# Fitting an antibody to a Paenibacillus DUF2577 protein

An arginine on a β-strand marks this site on a DUF2577 domain-containing protein from Paenibacillus, with loops and a short helix nearby. The binder is an antibody Fv. Every structure and outcome here is computed, and none is measured.

Target sequence: MLDVIKKAGIGAVEAGQPVQVQFGQVVSLQPLAVRLDQRLTLPSGALVVPESLAARVLAVGDSLILLRMQGGQSYVVLDRMVTP

Starting design: VH: EVQLVESGPALVKPTQTLTLTCSFSGFSLSSSFTLISWIRQPPGKALEWLALILIGRSEDYITYSSSLKTRLTISKDTSKSQVVLTMTNMDPVDTATYYCARNPTEGDGLQEALDLWGRGTLVTVSS VL: QPVLTQPPSASGTPGQRVTISCSGSSSIIGDNYISWYQQVPGTAPKLLIYGDDERPSGVPDRFSGSKSATSASLAISGLQSEDEADYYCAAMDLSNGWYWVFGGGTKLTVL

Modelled complex:
């Protein structure tokens, strides 16, 4: 009984698409587009680009760190990721 | 249900301009992107991509096949839920079935595939 | 202009496994997701595979996709007579101006 209630509660939260760190790659510059996986590519209208990143030169193939906004309606680009 | 239907003339004379309409329904323009491509297929031959339009929330993005770009114009009519393709200077070699097709959308993203196709409309250019 | 090359024809008998290849440069195949389309004569194309190897809902698991840097492959196991159709590979290239490239198509005959 308790385990079923816990699983149902987790399922309800996940369906709301909570804020989550995401990783993606730049696949287009004009317009900007970021590919997350096989099923999801974000066009520029889905991206919130901070002013500090907008001033930098991105390249196709760059890896980005993103935050998915609650509900999955837009994604904030945090920064470009470097391979350590 | 999301649907795409192509419409236009079945017969066109050489040198005339072809106008094709892709009518679509079953989704809201205010909450998602729409990415529509036009593809043609001459009888018994391969599929050939012609143009696409990404309909965004504020701005649209349009591209054309490099070999045909001087003859093609794609536009939208949001009040009618339509995408329109025009192709100038038609020639008998342009006889083909013309399709419109859509990339799937999910939330504010898209998939890099064409999962929804119209049934196609045959356009014959008289010799 | 990028090109995706497919054999013009392929054949098999019921129950066999058949593969259809799709060749191209690493910039078109390696760098982009490949999708596959089935076209029964007289009908519109239908999506079979997207994202190199994913099946949409309703596509049987006997259809599968795979990819290397310069080649993609569609495999059909347990071949059935209704699989007789034309098959196209395609890629959407976003980095060079957002366009589709289709392969030339492969006519599959079930003997």
């Amino acid at each position: 009984m308790l385990d079923v209630i816990k699983k149902a509660g987790i399922g309800a939260v996940e369906a709301g698409q909570p804020v989550q760190v995401q990783f993606g790659q730049v696949v287009s510059l004009q317009p900007l587009a970021v590919r997350l996986d096989q099923r999801l590519t974000l066009p520029s209208g889905a991206l919130v680009v901070p002013e500090s990143l907008a001033a930098r030169v991105l390249a196709v193939g760059d890896s980005l760190i993103l935050l998915r906004m609650q509900g999955g309606q837009s994604y904030v680009v945090l920064d470009r990721m470097v391979t350590p | 249900e999301v649907q795409l239907v192509e419409s236009g003339p079945a017969l066109v004379k050489p040198t005339q301009t072809l106008t094709l309409t892709c009518s679509f329904s079953g989704f809201s323009l205010s909450s998602s992107f729409t990415l529509i491509s036009w593809i043609r297929q001459p009888p018994g031959k391969a599929l050939e991509w012609l143009a696409l339009i990404l309909i965004g929330r504020s701005e649209d993005y349009i591209t054309y096949s490099s070999s045909l770009k001087t003859r093609l114009t794609i536009s939208k009519d949001t009040s009618k839920s339509q995408v329109v393709l025009t192709m100038t200077n038609m020639d008998p070699v342009d006889t083909a079935t013309y399709y419109c097709a859509r990339n799937p959308t999910e939330g504010d993203g898209l998939q890099e595939a064409l999962d929804l196709w119209g049934r196609g409309t045959l356009v014959t250019v008289s010799s | 202009q990028p090109v995706l090359t497919q054999p013009p024809s392929a054949s098999g008998t019921p129950g066999q496994r058949v593969t259809i290849s799709c060749s191209g440069s690493s910039s078109i195949i390696g760098d982009n997701y490949i999708s596959w389309y089935q076209q029964v004569p007289g009908t519109a194309p239908k999506l079979l595979i997207y994202g190199d190897d994913e099946r949409p809902s309703g596509v049987p698991d006997r259809f599968s996709g795979s990819k290397s840097a310069t080649s993609a492959s569609l495999a059909i196991s347990g071949l059935q007579s209704e699989d007789e159709a034309d098959y196209y590979c395609a890629a959407m290239d976003l980095s060079n101006g957002w366009y589709w490239v289709f392969g030339g198509g492969t006519k599959l005959t079930v003997l």

H: and L: mark the binder's heavy and light chains, numbered sequentially along each; residues without a prefix are the target's. Each step mutates the incumbent, the best design so far, and is compared with it.

## CDR-L1 and CDR-H3

Problem 1. What does L:D31S do in CDR-L1?

Solution. Predicted binding is essentially unchanged, so the incumbent stays. Aspartate and serine both hydrogen-bond to R35 through their backbone, which suggests that the negative charge adds little here.

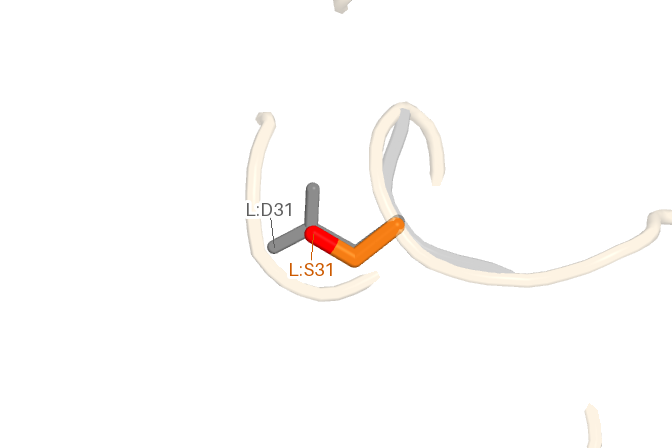
L:D31S, with no target residue near enough to draw; close-ups show old side chains in gray, new ones in orange and target residues in blue. In every panel, a dashed line is a polar contact in that particular model; the description keeps to bonds found in a majority of the models.

Problem 2. How do H:D108N and H:L110F fare together in CDR-H3?

Solution. The variant is far less likely to bind, by the model, and is discarded. In the incumbent, H:D108 rests against A46 and Q73, while H:L110 pairs backbones with T41. The variant has no reliable pose, so its contacts cannot show which mutation is responsible.

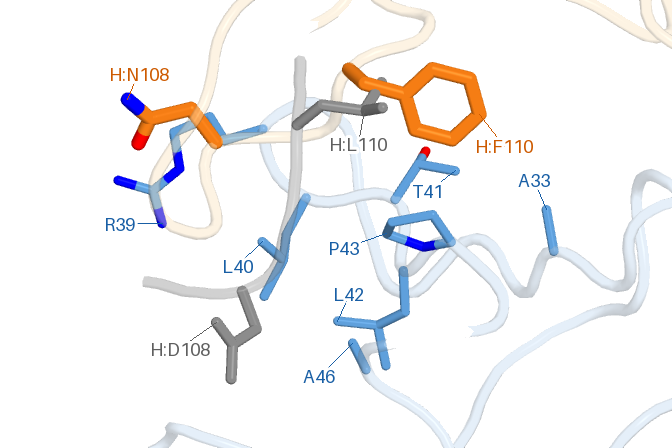
H:D108N and H:L110F laid onto the earlier pose, near R39, T41, P43 and A46.

Problem 3. What if L:D31G removes that CDR-L1 side chain altogether?

Solution. Expected affinity stays about level, and the incumbent remains. Glycine keeps the backbone bond to R35, although H:Y61 slips off Q30. As with serine, the main chain seems to do the work.

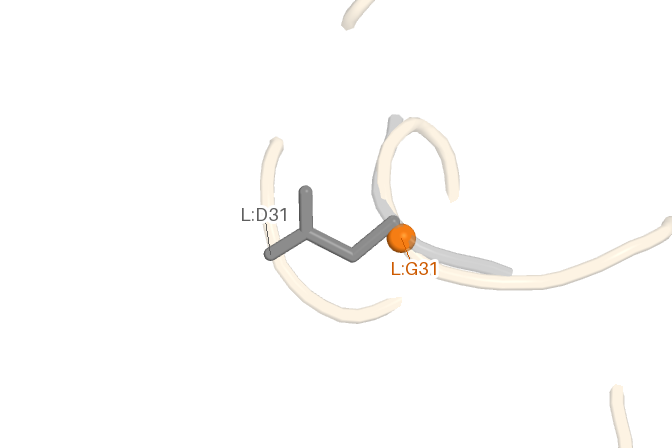
L:D31G, with no target residue near enough to draw.

## Around the T41 strand

Problem 4. What follows from H:E106I with H:L110F, both in CDR-H3?

Solution. Predicted binding is improved, and this becomes the incumbent. H:F110 keeps the backbone bond to T41 and adds packing on T41 and P43, plausibly because a flat ring suits the threonine methyl and the proline. H:I106 only grazes R39 and L40, much as glutamate grazed L40. H:L54 also reaches P43, while H:F33 leaves A46 and H:Y61 leaves Q30. Neither mutation can be credited alone.

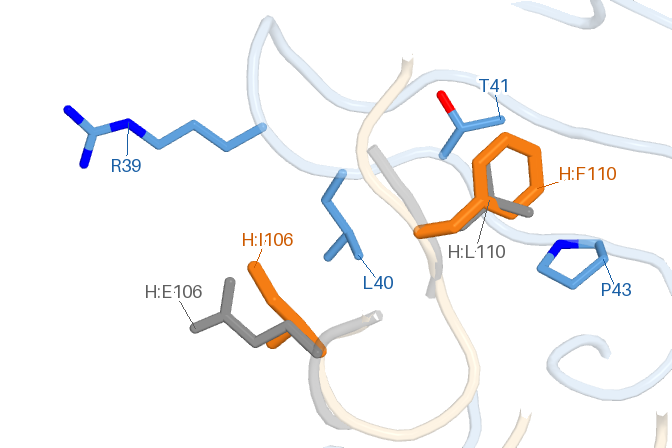
H:L110F and H:E106I with R39, L40, T41 and P43.

Problem 5. What happens when H:L54I in CDR-H2 accompanies the reversion H:I106E?

Solution. The pair is predicted to impair binding severely and is dropped. H:L54 lies against P43 in the incumbent, but the variant cannot be placed with confidence. Since the starting design accommodates H:E106, isoleucine's branching near the backbone may be the trouble, though it is not tested separately.

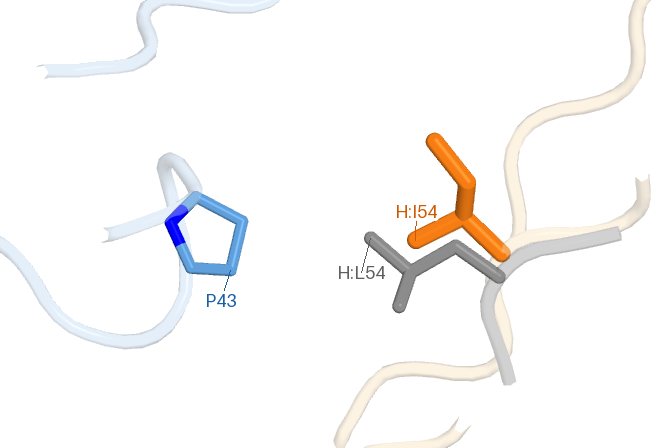
H:L54I laid onto the earlier pose, beside P43.

Problem 6. How does CDR-H3 respond to H:I106K and H:F110Y?

Solution. The result is expected to be a weaker binder, so the incumbent holds. Tyrosine reproduces phenylalanine's contacts with T41 and P43, and lysine merely brushes Q17 and L40. L:Y50 loses its packing on R39, and L:S95 its backbone bond to V27. A positive charge near R39, or the added hydroxyl, could be responsible.

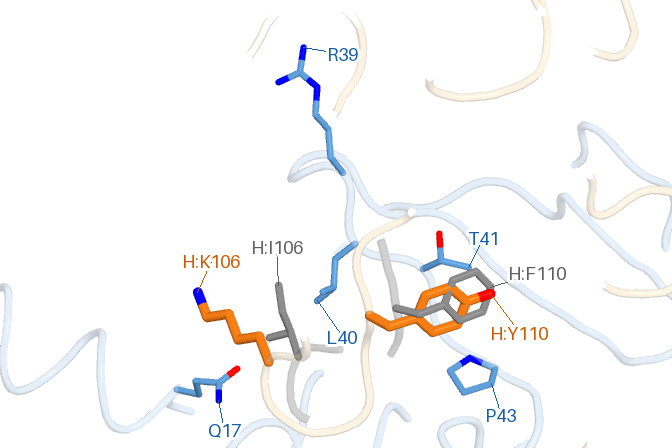
H:F110Y and H:I106K with Q17, R39, L40, T41 and P43.

Problem 7. What does H:D108N do by itself?

Solution. Predicted binding is sharply reduced, and the mutation is rejected. Asparagine makes no lasting contact where aspartate packs on A46 and Q73, and L:L94 loses its backbone bond to S28. No salt bridge is broken, so the cause may lie in the shape CDR-H3 adopts. This mutation could also account for step 2.

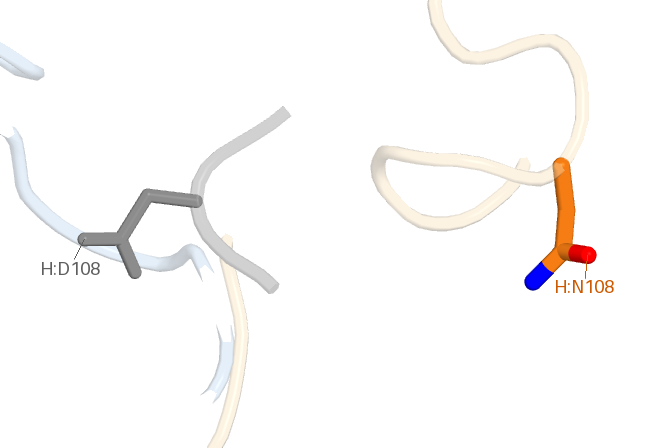
H:D108N, with the old binder laid onto the new pose and no target residue near enough to draw.

Problem 8. What comes of H:E112Q in CDR-H3 plus L:L94Y in CDR-L3?

Solution. Together they are expected to reduce affinity greatly, and neither is kept. Neutral glutamine still hydrogen-bonds to T41 but gives up glutamate's packing there and its salt bridge with R35. Tyrosine packs on V27 and S28 without leucine's backbone bond to S28. The pose shifts, costing light-chain contacts with D37, Q38 and R39. The lost charge pair is a plausible cause, but so is the bulkier ring.

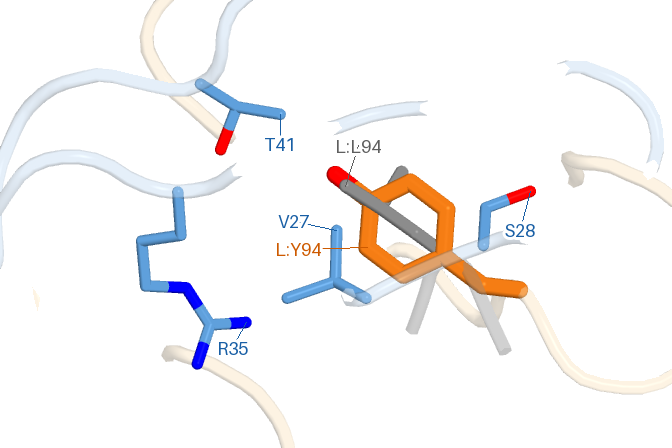
L:L94Y, with V27, S28, R35 and T41 drawn.

Problem 9. What is the effect of H:D108G with H:F110I in CDR-H3?

Solution. Predicted binding is about the same, leaving the incumbent in place. Glycine trades packing on A46 and Q73 for a backbone bond with G72. Isoleucine holds T41 but misses P43. H:R57 engages Q73 and H:F33 regains A46, perhaps offsetting packing lost by H:E112 and L:Y50. Aspartate is thus replaceable in this combination, possibly because glycine lets the loop settle differently.

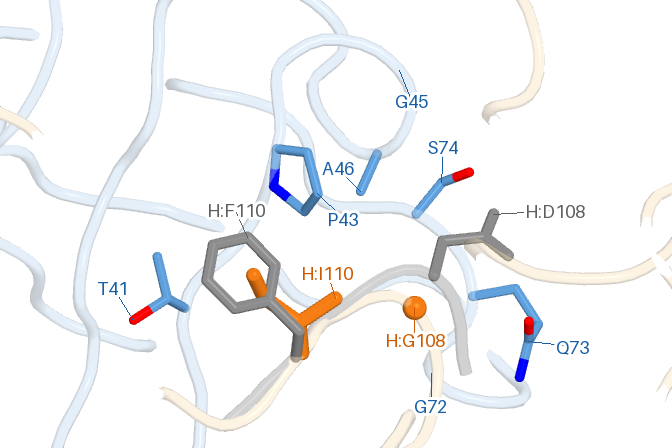
H:D108G and H:F110I with T41, P43, A46, G72 and Q73.

## The rim of the interface

Problem 10. What changes with H:Y61W in CDR-H2 and L:Y50W in the framework?

Solution. The variant is about as likely to bind, by the model, and is not adopted. H:W61 covers Q30 as well as P31, while L:W50 packs on R39 without tyrosine's hydrogen bond. Neighbors gain contacts with R39 and L40 and lose others with D37, R39 and T41. The larger rings appear to redistribute contacts without net benefit.

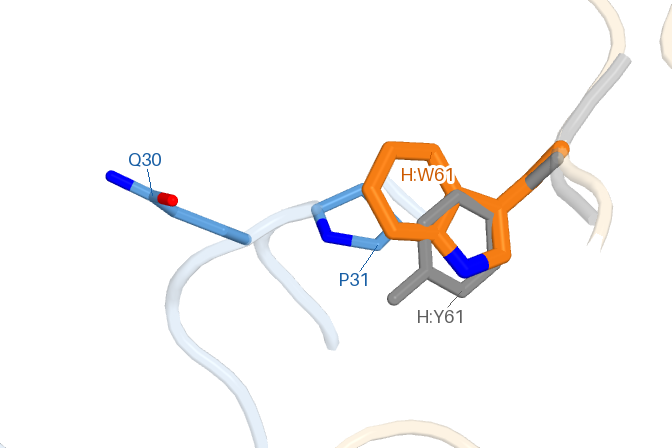
H:Y61W with Q30 and P31.

Problem 11. What does H:G56Q do in CDR-H2?

Solution. Predicted binding is practically unchanged, and the incumbent stands. Glycine has no stable contact, whereas glutamine hydrogen-bonds to S44 and the G45 backbone on the helix. Such bonds may only repay the cost of displacing water.

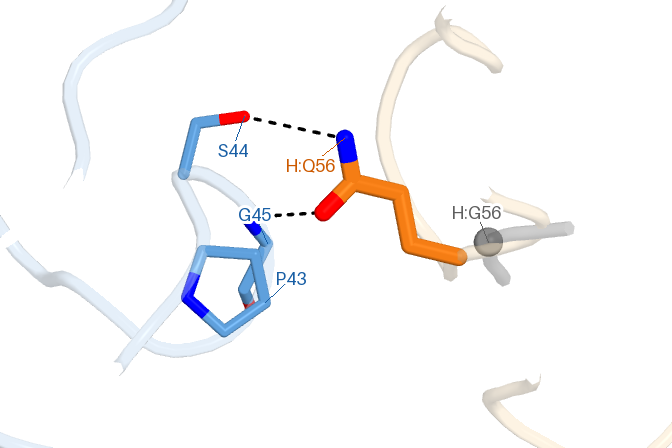
H:G56Q with P43, S44 and G45.

Problem 12. How does H:D108N behave alongside L:P56A in CDR-L2?

Solution. This is expected to be a much weaker binder and is set aside. Neither proline nor alanine at L:56 holds the target, and asparagine again loses A46 and Q73. The pose moves: H:Q111 swaps R39 for a hydrogen bond to R35, H:L54 leaves P43, and H:F110 loses its backbone bond to T41. Given step 7, H:D108N is the likely cause.

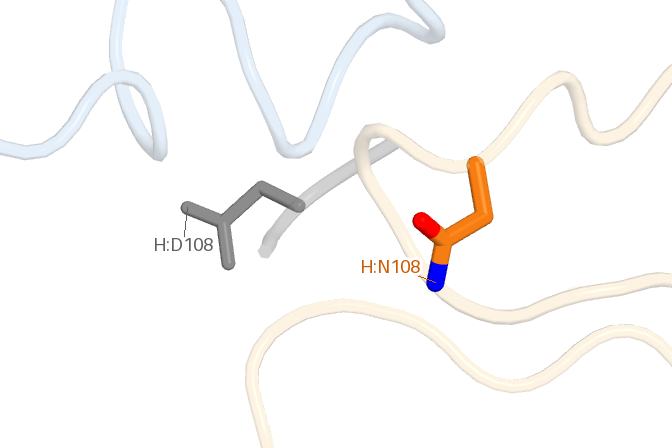
H:D108N, shown with the old binder on the new pose and no target residue within drawing range.

## Facing the helix and R35

Problem 13. What happens with H:F33V in CDR-H1?

Solution. It is predicted to improve binding and gives a new incumbent. Phenylalanine packs on P43 and G45, while valine makes no persistent contact, so the contacts do not explain the gain. The smaller side chain may relieve crowding near P43, which H:L54 and H:F110 also approach.

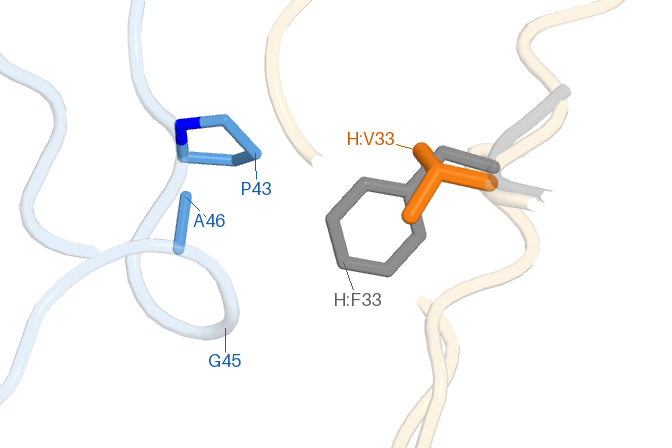
H:F33V with P43, G45 and A46.

Problem 14. How do H:R57S in CDR-H2 and L:N32E in CDR-L1 fare?

Solution. Predicted binding is greatly reduced, and both are discarded. Serine packs on G45, where arginine only skims Q73. Glutamate turns asparagine's glancing contact with R35 into a salt bridge. These apparent gains leave the decline unexplained, and a new charge pair evidently guarantees nothing.

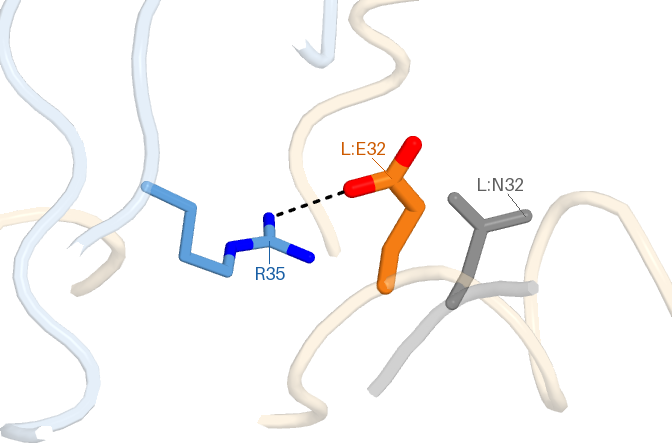
L:N32E with R35.

Problem 15. What does H:G109F do in CDR-H3?

Solution. The mutation is expected to reduce affinity steeply, so glycine stays. H:G109 lightly contacts L40 through P43, and A46, whereas phenylalanine finds no steady partner. H:Q111 gains L40, but H:D108 loses A46 and Q73, including a hydrogen bond to the latter. There is probably no room for a ring where the loop runs so close to the target.

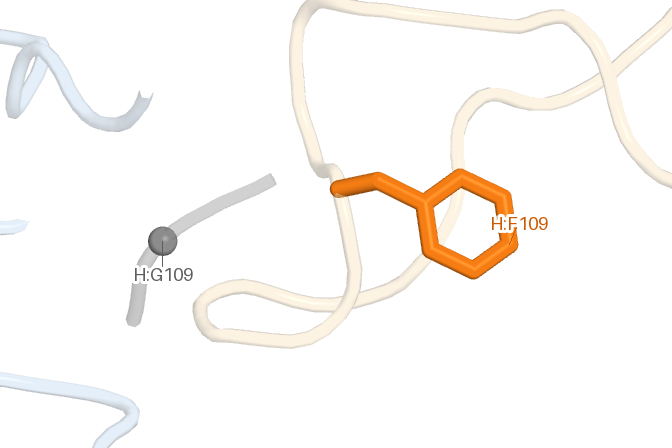
H:G109F, with the old binder laid onto the new pose and no target residue near enough to draw.

Problem 16. What results from H:G56Q together with L:Y33L in CDR-L1?

Solution. The pair is expected to enhance affinity and is carried forward. H:Q56 again bonds to S44 and the G45 backbone, now joined by H:S58. Leucine keeps tyrosine's packing on R35 and Q38 but gives up D37 and the bond to the Q38 backbone. H:G56Q was neutral before H:F33V, so the gain could reflect leucine, extra room at the helix, or both.

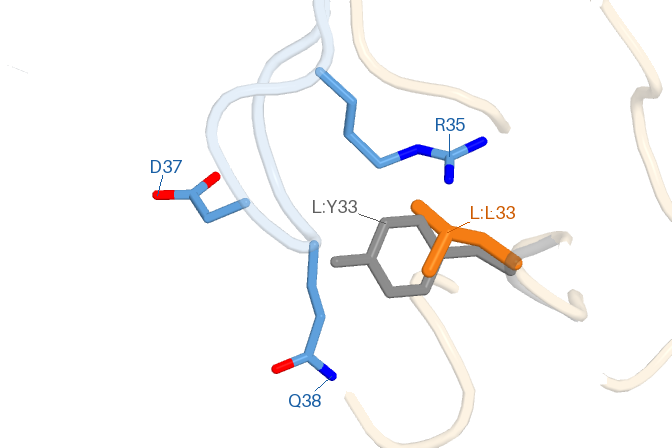
L:Y33L with R35, D37 and Q38.

## The whole interface

The best design carries H:F33V, H:G56Q, H:E106I, H:L110F and L:Y33L. It is expected to be a far stronger binder than the start, and its interface is modelled with confidence.

Final design: VH: EVQLVESGPALVKPTQTLTLTCSFSGFSLSSSVTLISWIRQPPGKALEWLALILIQRSEDYITYSSSLKTRLTISKDTSKSQVVLTMTNMDPVDTATYYCARNPTIGDGFQEALDLWGRGTLVTVSS VL: QPVLTQPPSASGTPGQRVTISCSGSSSIIGDNLISWYQQVPGTAPKLLIYGDDERPSGVPDRFSGSKSATSASLAISGLQSEDEADYYCAAMDLSNGWYWVFGGGTKLTVL

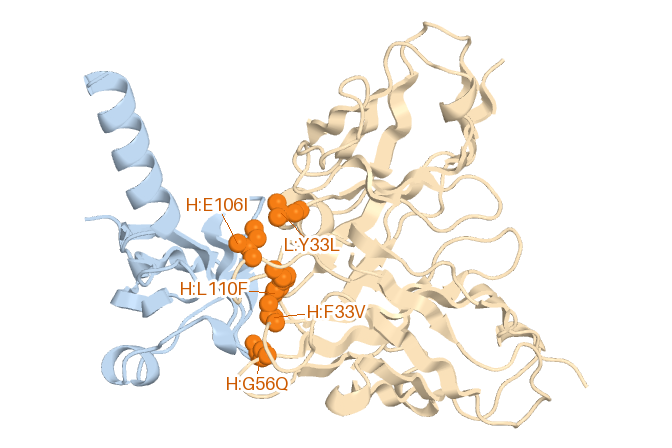
The final complex, with the target pale blue, the binder pale orange and side chains that differ from the start as orange spheres.

The predictions favor a CDR-H3 lying close along the T41 strand: hydrophobic H:I106 on L40, H:D108 at A46 and Q73, glycine at H:109, H:F110 over T41 and P43, and acidic H:E112 at R35. At the helix they favor a small side chain at H:33, with polar H:Q56 and H:S58 bonding to S44 and G45.

The light chain completes the modelled interface. L:L33 packs on R35 and Q38, L:D53 bonds to Q38, and L:Y50 and acidic L:E54 meet R39. L:L94, L:S95 and L:W98 hold the V27–S28 strand. L:31 works through its backbone and accepts aspartate, serine or glycine.

The predictions most clearly disfavor asparagine at H:108 and a bulky ring at H:109. H:L54I, H:E112Q, L:L94Y, H:R57S, L:N32E, H:I106K and H:F110Y also call for caution, though each is tested only as part of a pair.